Mutations in a minibinder directed at DAD2

The target is the DASH complex subunit DAD2 from Penicillium.

Target sequence: MDSSEYLRLLARLDSRAVRAERAQTKLEQELSASRAAENQATEELGHVSRLADIFFELSQILGGVVDHWLKERGTKEPGQEPESTKVMLDILLQQLEAQKLANSGENSGDNSESGTKAAL

Starting binder sequence: SRPYLEAALRSFDRASARVIADKPEARSKLQRLRRRLVRAPPSASYEELKDIAPEEMIYVIRVLR

Co-folded model of the target and the binder:
Amino acid sequence: MDSSEYLRLLARLDSRAVRAERAQTKLEQELSASRAAENQATEELGHVSRLADIFFELSQILGGVVDHWLKERGTKEPGQEPESTKVMLDILLQQLEAQKLANSGENSGDNSESGTKAAL
Amino acid sequence: SRPYLEAALRSFDRASARVIADKPEARSKLQRLRRRLVRAPPSASYEELKDIAPEEMIYVIRVLR
């Protein structure tokens, strides 16, 4: 093998190596983009699930109050609620206000160190 | 998933309609509650969503009394 043939062989091998490196970089970029899209979809599913859970909870609260009110009232006068329903609404209001205060207290309870919301 | 959220919204809207039929003054508060929760950023944590819900529900319960 003369020196000219050897140099041409090296140039061909180098060209193939460069193309292989570019192909690898392109595939790595595509994989990274695919993983980012997957992570975003996972985050959106989490958001939708949390939101649905809250709406179901609120629906149960509203439905329970209305059912209790209608049962005790006997449906004679729309807009009036029985005394037992008023007591239940006061208890529920107290619970919601306590929950709101606990959420605020947990944020403040980090002693000027913010960033921890450990409410579950 | 979308079907799960759609079911939750239907349940909330049905319960809201029952409240509004008897207490029409609750309509604006229930619509505001729904709107604030739906418009919360996708990055909102469960705790952040819970903070919205108690605040607005307190106003609704006071109307129901």

All structures and binding outcomes described here come from computational prediction and have not been measured.

(1) The first mutant of the starting binder, which serves as the parent, combines L9N and L33F. L9, in the binder's first helix, rests on target F55, and L33, in its second, on target L58. With these mutations, predicted binding falls sharply. The mutant has no reliable placement on the target, so new contacts cannot be described. A polar asparagine probably suits the aromatic face of F55 poorly, although the bulkier ring at 33 may share the blame.

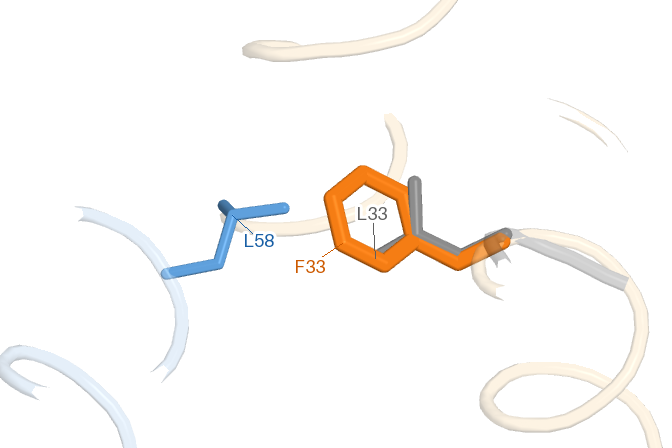
L33F beside target L58, overlaid on the parent's pose, with the old side chain gray, the new one orange and the target blue. Only one of the repeated predictions is pictured each time, with dashes for its possible hydrogen bonds; the text follows the consensus of the predictions, so the two can differ.

(2) L30E and I58W alter L30, which touches target L62, and I58, which lies in the binder's third helix against target L96, E97 and K100. The predicted affinity is far below the parent's, and no dependable complex emerges. Glutamate brings a charge to a hydrophobic site and tryptophan may be too large for the isoleucine's place; either could be responsible.

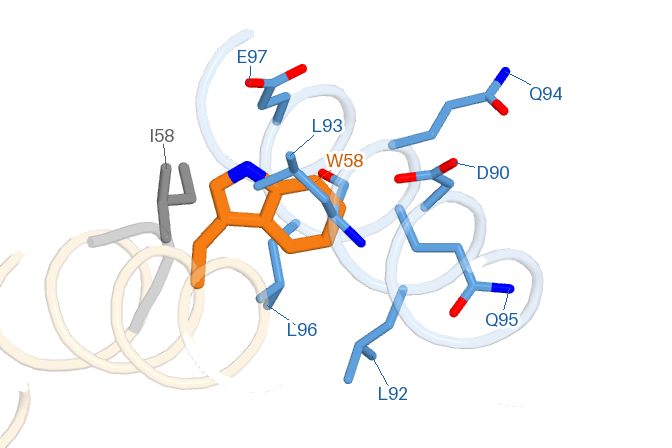
I58W overlaid on the parent's pose, near target L93, L96 and E97.

(3) The next mutant carries A7I, V19I and E47V. In the parent, V19 contacts target L62, while A7 only grazes target F56, and E47 target A118 and L120. According to the prediction, the mutant holds the target far less well. Its position is uncertain, and the parent's contacts do not explain so large a loss from one conservative and two peripheral changes.

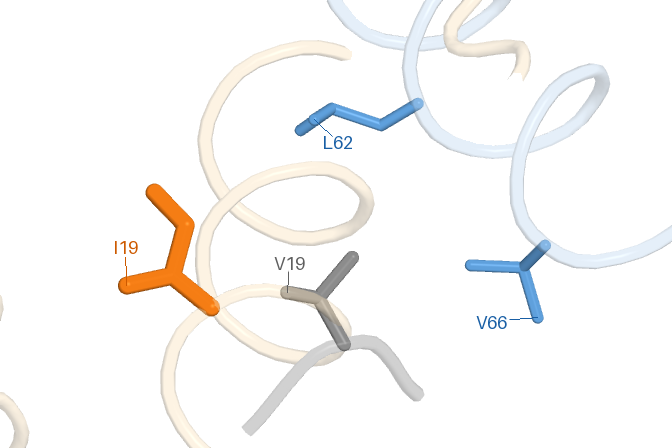
V19I overlaid on the parent's pose, with target L62 and V66.

(4) S1L, L33V and P41H replace a terminal serine that brushes target L45 and V48, the leucine on target L58, and a loop proline at the edge of target H47. They leave a much weaker predicted binder with no well-defined binding mode. Valine is less favorable in helices than leucine, and losing proline could loosen the loop, so the cause may lie in the binder's own fold.

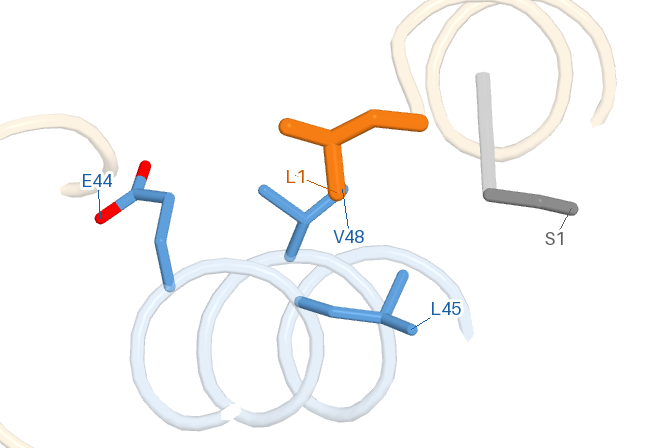
S1L beside target E44, L45 and V48.

(5) R34I is paired with A53L. The binder's R34 lies against target F55, whereas A53, in the third helix, makes no persistent target contact. Modelled binding drops steeply, and the mutant cannot be placed with confidence. Isoleucine may not reproduce the reach of arginine toward the ring, or leucine may need more room than position 53 offers.

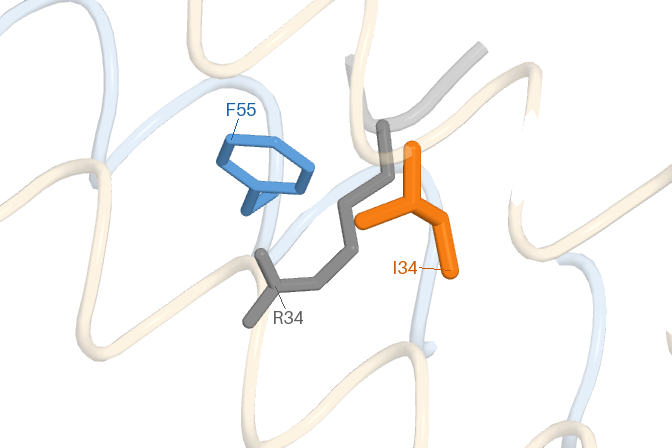
R34I overlaid on the parent's pose, next to target F55.

(6) L5M and L9W both fall in the first helix, where L5 sits against target V48, L51 and A52, and L9 against target F55. The computed affinity is much lower, again without a trustworthy structure. Both replacements are hydrophobic, which suggests that shape matters here as well as hydrophobicity. The large indole at 9 is a plausible, though unisolated, cause.

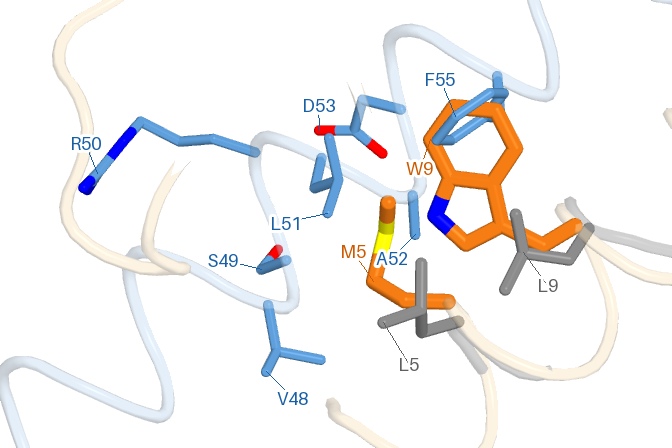
L5M and L9W overlaid on the parent's pose, near target V48, L51, A52 and F55.

(7) R18Y, Y46E and E47L come next. The binder's R18 touches target V66 and forms a salt bridge with target D67, Y46 rests on target R50 and I54, and E47 is peripheral. The prediction makes this mutant worse at holding the target. Y18 keeps V66 but loses the salt bridge, and E46 gives up the tyrosine's packing while approaching target E57. That repulsion is a likely cost, which new contacts from L47 to target K117 and L64 to target V65 apparently do not repay.

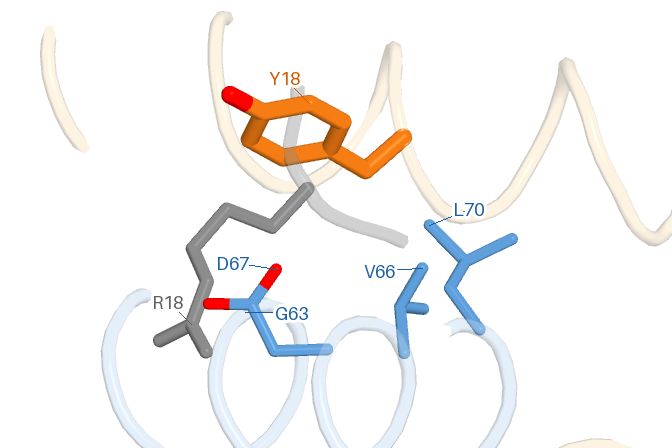
R18Y with target G63, V66, D67 and L70.

(8) A15E and P54I change an alanine that touches target S59 and a third-helix proline that scarcely reaches target L96 and Q99. They yield a stronger predicted binder, which becomes the parent. E15 spans target S59 and G63, and the binder's I54 settles against target L96, Q99, K100 and L120. Nearby contacts rearrange, and the backbone hydrogen bond from binder A44 to target R50 disappears. Isoleucine plausibly helps by adding nonpolar surface and restoring the backbone amide hydrogen that proline lacks, but the two mutations are not tested separately.

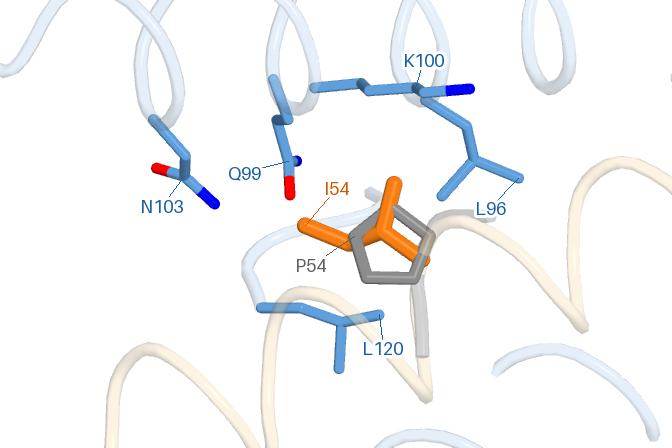
P54I among target L96, Q99, K100, N103 and L120.

(9) Y46K, I61L and L64I all lie in the third helix. In the parent, Y46 contacts target R50 and I54, I61 contacts target L89, L92 and L93, and L64 only skims target V65 and L89. Predicted binding rises, and all three mutations are carried forward in a new parent. K46 retains R50, L61 retains L89 and L93, and I64 now rests on L89, while binder R65 comes close to the similarly charged target K86. The exchanged branching may fit the target's leucines better, and lysine avoids placing an acid near target E57, though the contacts alone do not clearly explain the gain.

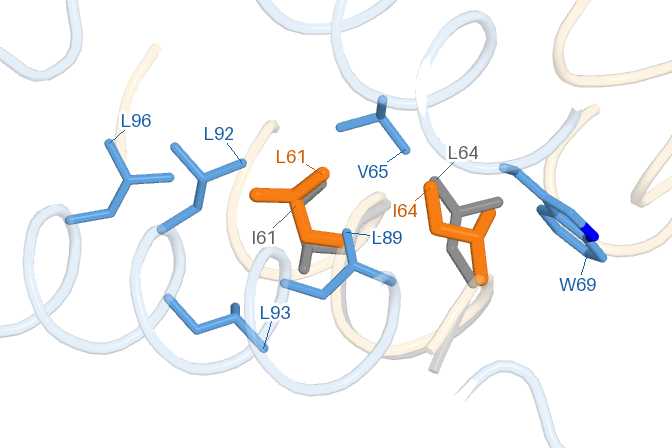
I61L and L64I near target V65, W69, L89, L92 and L93.

(10) E15A, K23P and L33A remove the side chains that meet target S59 and G63, W69, and L58, respectively. The predicted affinity is essentially level, and the parent is retained. A15 touches target S59 and L62, but P23 and A33 make no lasting contact, and the salt bridge from binder D22 to target R73 is lost. Unless the changes offset one another, these contacts are dispensable, which points indirectly to P54I as the more useful mutation in the eighth mutant.

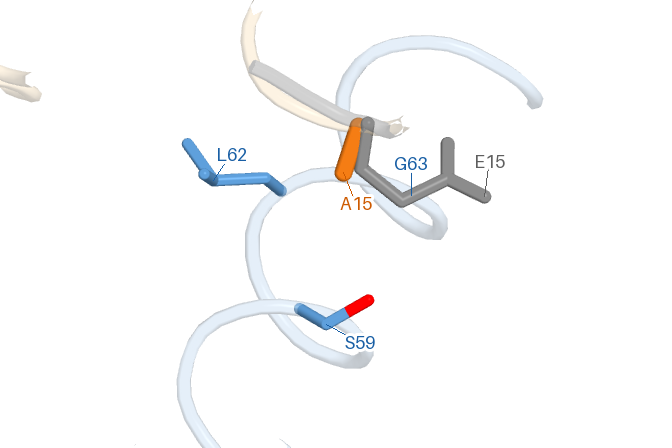
E15A with target S59, L62 and G63.

(11) L37Y, A53V and I58M are made together. In the parent, L37 lies on target F55, A53 on target L58, and I58 across target L93, L96, E97 and K100. According to the prediction, the mutant grips the target much more poorly. The binder shifts: Y37 leaves F55 and merely grazes target K117, V53 meets F55, and M58 keeps only L96 and E97. Binder S11 also loses its hydrogen bonds to target S59. Larger side chains at 37 and 53 may push the helices out of register.

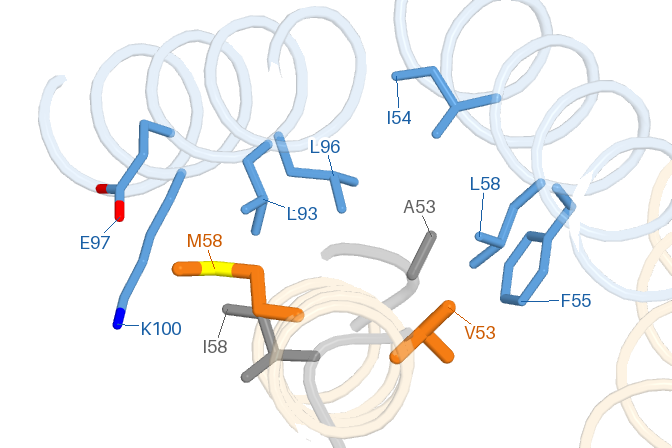
I58M and A53V near target F55, L58, L93, L96, E97 and K100.

(12) L9F, P41A and A53S affect the leucine on target F55, the loop proline beside target H47, and the alanine on target L58. The result is a far weaker predicted binder with no reliable position. Every replacement of L9 or A53 so far accompanies a large loss, as expected if these sites need leucine's shape and a small nonpolar group, respectively. P41 is likewise changed only in poorly scoring mutants, so the blame cannot be assigned.

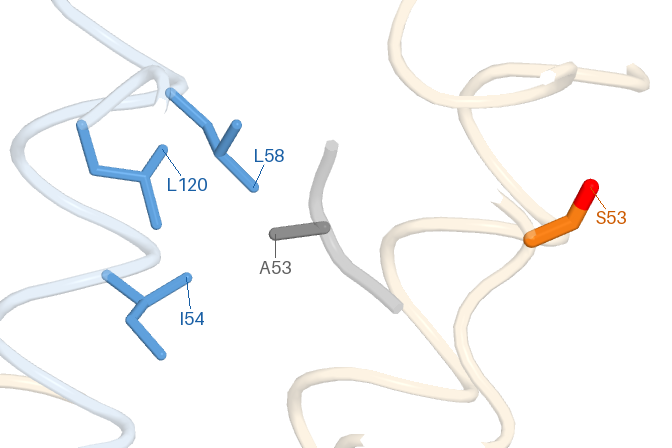
A53S overlaid on the parent's pose, with target I54, L58 and L120.

(13) L5I, K23R and D51V alter L5, on target V48, L51 and A52; K23, on target W69; and D51, which hydrogen-bonds to target N103. Modelled binding goes down. I5 and R23 keep their partners, but R23 approaches the positively charged target R73, and V51 trades the hydrogen bond for contact with target Q99. The binder's I54, M57 and I58 each lose some of their packing. Charge repulsion and a looser third helix are both plausible causes.

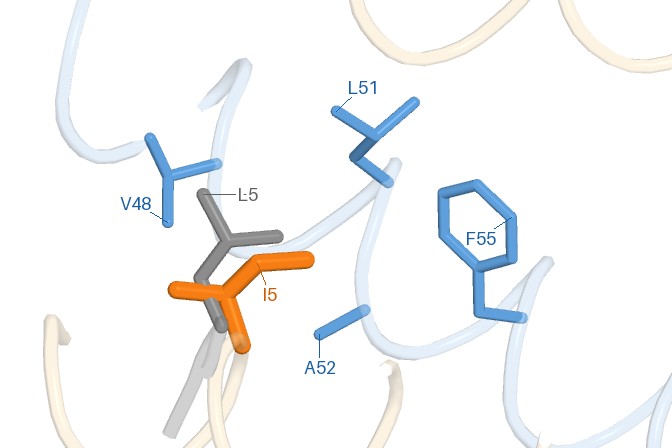
L5I against target V48, L51, A52 and F55.

(14) A40R and E47D change a loop alanine whose backbone hydrogen-bonds to target H47 and a glutamate with no stable target contact. The computed affinity hardly moves, and neither mutation is kept. R40 preserves the hydrogen bond, presumably because it does not require the side chain, and D47 remains out of contact.

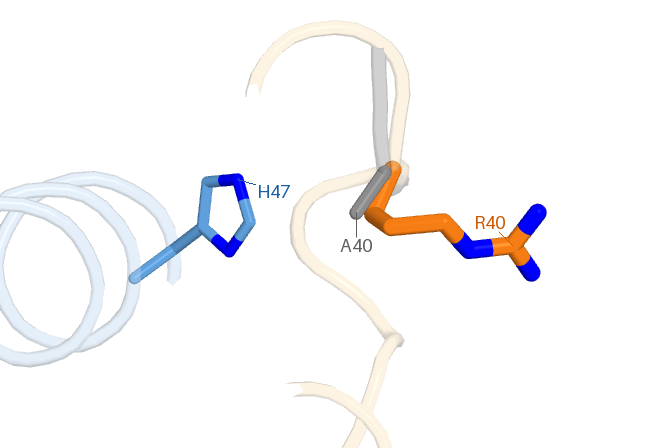
A40R beside target H47.

(15) L33F returns with R62H and R65E. The binder's L33 touches target L58, R62 lies on target L93 and pairs with E97, and R65 pairs with target D90 while resting on K86 and L89. The prediction leaves this mutant much worse at holding the target. F33 still contacts L58, but H62 disengages and E65 only brushes target T85. The binder's D51 also loses target N103. Losing both arginine salt bridges probably releases the end of the third helix.

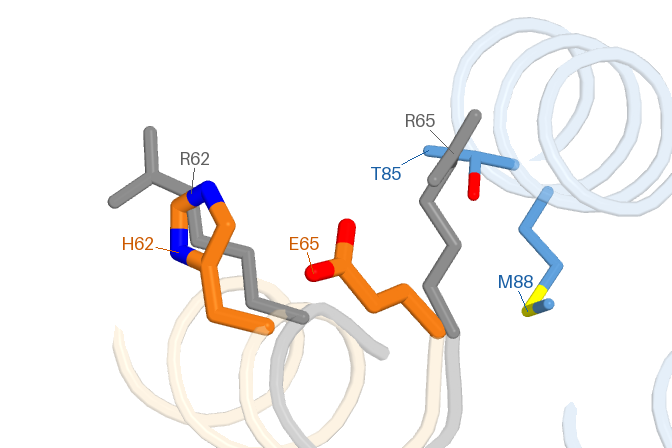
R65E and R62H near target T85 and M88, with the parent overlaid on the mutant's pose.

(16) L49K, I58R and R65N replace the leucine on target H47 and I54, the isoleucine spanning target L93 to K100, and the arginine paired with target D90. They give a much weaker predicted binder whose placement is unresolved. The likely reasons are positive charges at two hydrophobic sites, one beside target K100, and an asparagine that cannot form a salt bridge.

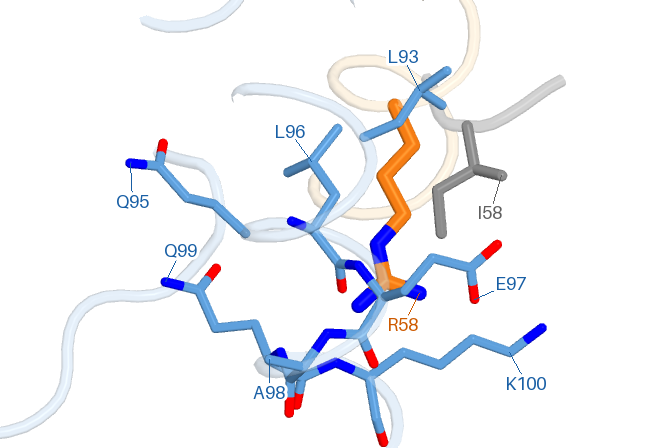
I58R overlaid on the parent's pose, near target L93, L96, E97 and K100.

(17) S16T, R18K and E47D involve a serine at the margin of target L62, the arginine on target V66 and D67, and the noncontacting glutamate. Predicted binding stays about where it is, and the parent stands. T16 remains marginal, D47 remains free, and K18 keeps V66 without the salt bridge. That bridge therefore seems expendable, strengthening the suspicion that Y46E contributes to the seventh mutant's loss.

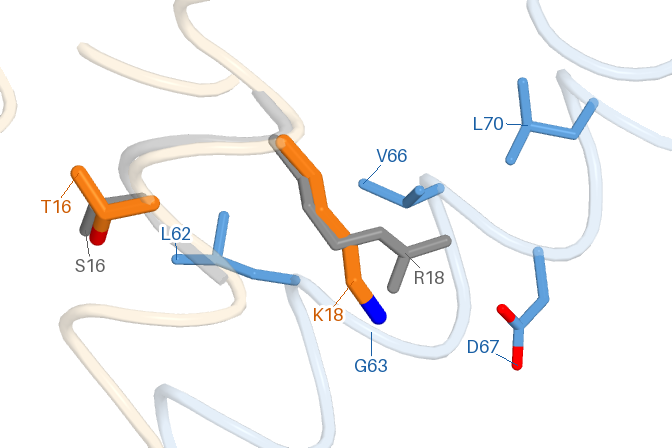
R18K and S16T with target L62, G63, V66 and D67.

(18) A8I, A40D and R65K modify A8, which sits against target A52 and F56; A40, bonded through its backbone to target H47; and R65, on target K86, L89 and D90. The predicted affinity falls far below the parent's. D40 keeps its hydrogen bond, and K65 keeps L89 and the D90 salt bridge. I8 additionally reaches target F55, but binder Y4 and S11 both lose target F56, and Y4 loses its hydrogen bond to target D53. This suggests that the bulkier residue at 8 pries the first helix away.

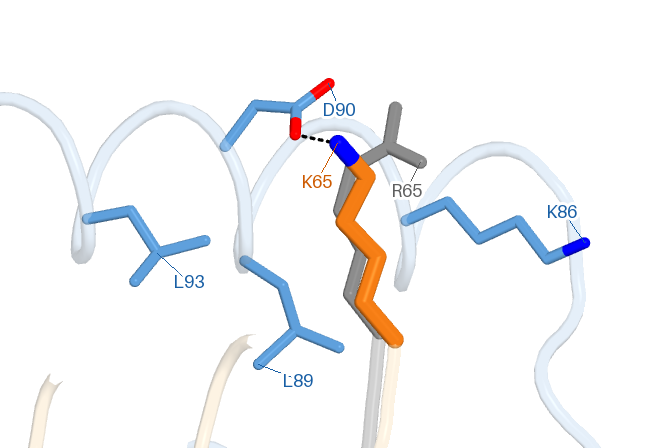
R65K with target K86, L89, D90 and L93.

(19) E15V, V19L and K50L change E15, on target S59 and G63; V19, on target L62 and V66; and K50, which skims target I54 and L120. According to the prediction, the mutant holds the target about as well as the parent, which is retained. V15 adds target L62 and L50 rests on target I54, but binder L19, F12 and L30 all lose L62. The added hydrophobic bulk seems only to redistribute the packing.

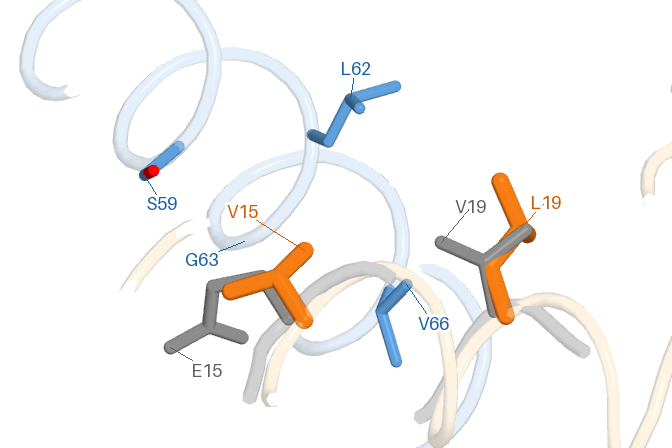
E15V and V19L near target S59, L62, G63 and V66.

The best design is the ninth mutant, which carries A15E, Y46K, P54I, I61L and L64I. It is predicted to bind far better than the starting design, with a confidently modelled interface.

Final binder sequence: SRPYLEAALRSFDRESARVIADKPEARSKLQRLRRRLVRAPPSASKEELKDIAIEEMIYVLRVIR

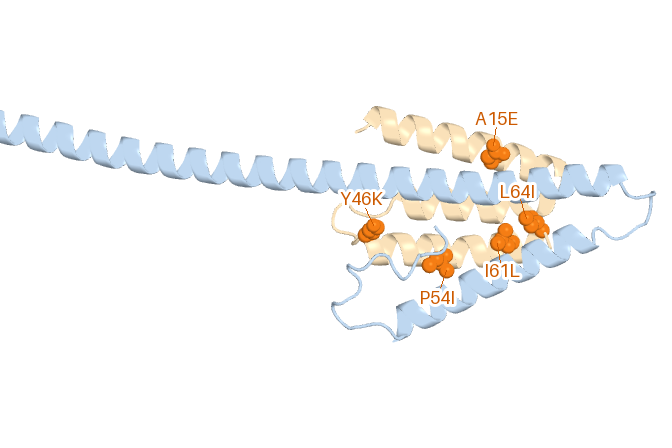
The final complex, with the target pale blue, the binder pale orange and the side chains that differ from the start as orange spheres.

The predictions favor a binder that closely fits two largely hydrophobic surfaces of DAD2, although the role of each position is inferred from combined mutations. On the surface running from target V48 to V66, they favor leucines at binder positions 5, 9 and 37 and small alanines at 8 and 53. Binder F12 covers target F55, L58 and L62 there, while Y4 and S11 hydrogen-bond to target D53 and S59; these three are never varied. On the surface from target L89 to K100, the favored residues are branched and aliphatic at binder positions 54, 58, 61 and 64, alongside M57. They are flanked by binder D51, which reaches target N103, and arginines 62 and 65, which pair with target E97 and D90.

Binder positions 15, 18, 19, 33, 40, 47 and 50 tolerate some substitutions without a predicted gain. The predictions argue against added bulk at 8, 9, 37 and 53, replacement of I58, and charges at hydrophobic sites such as 30 and 49. They also disfavor an acid at binder position 46, near target E57, and loss of the arginines at the binder's C-terminal end.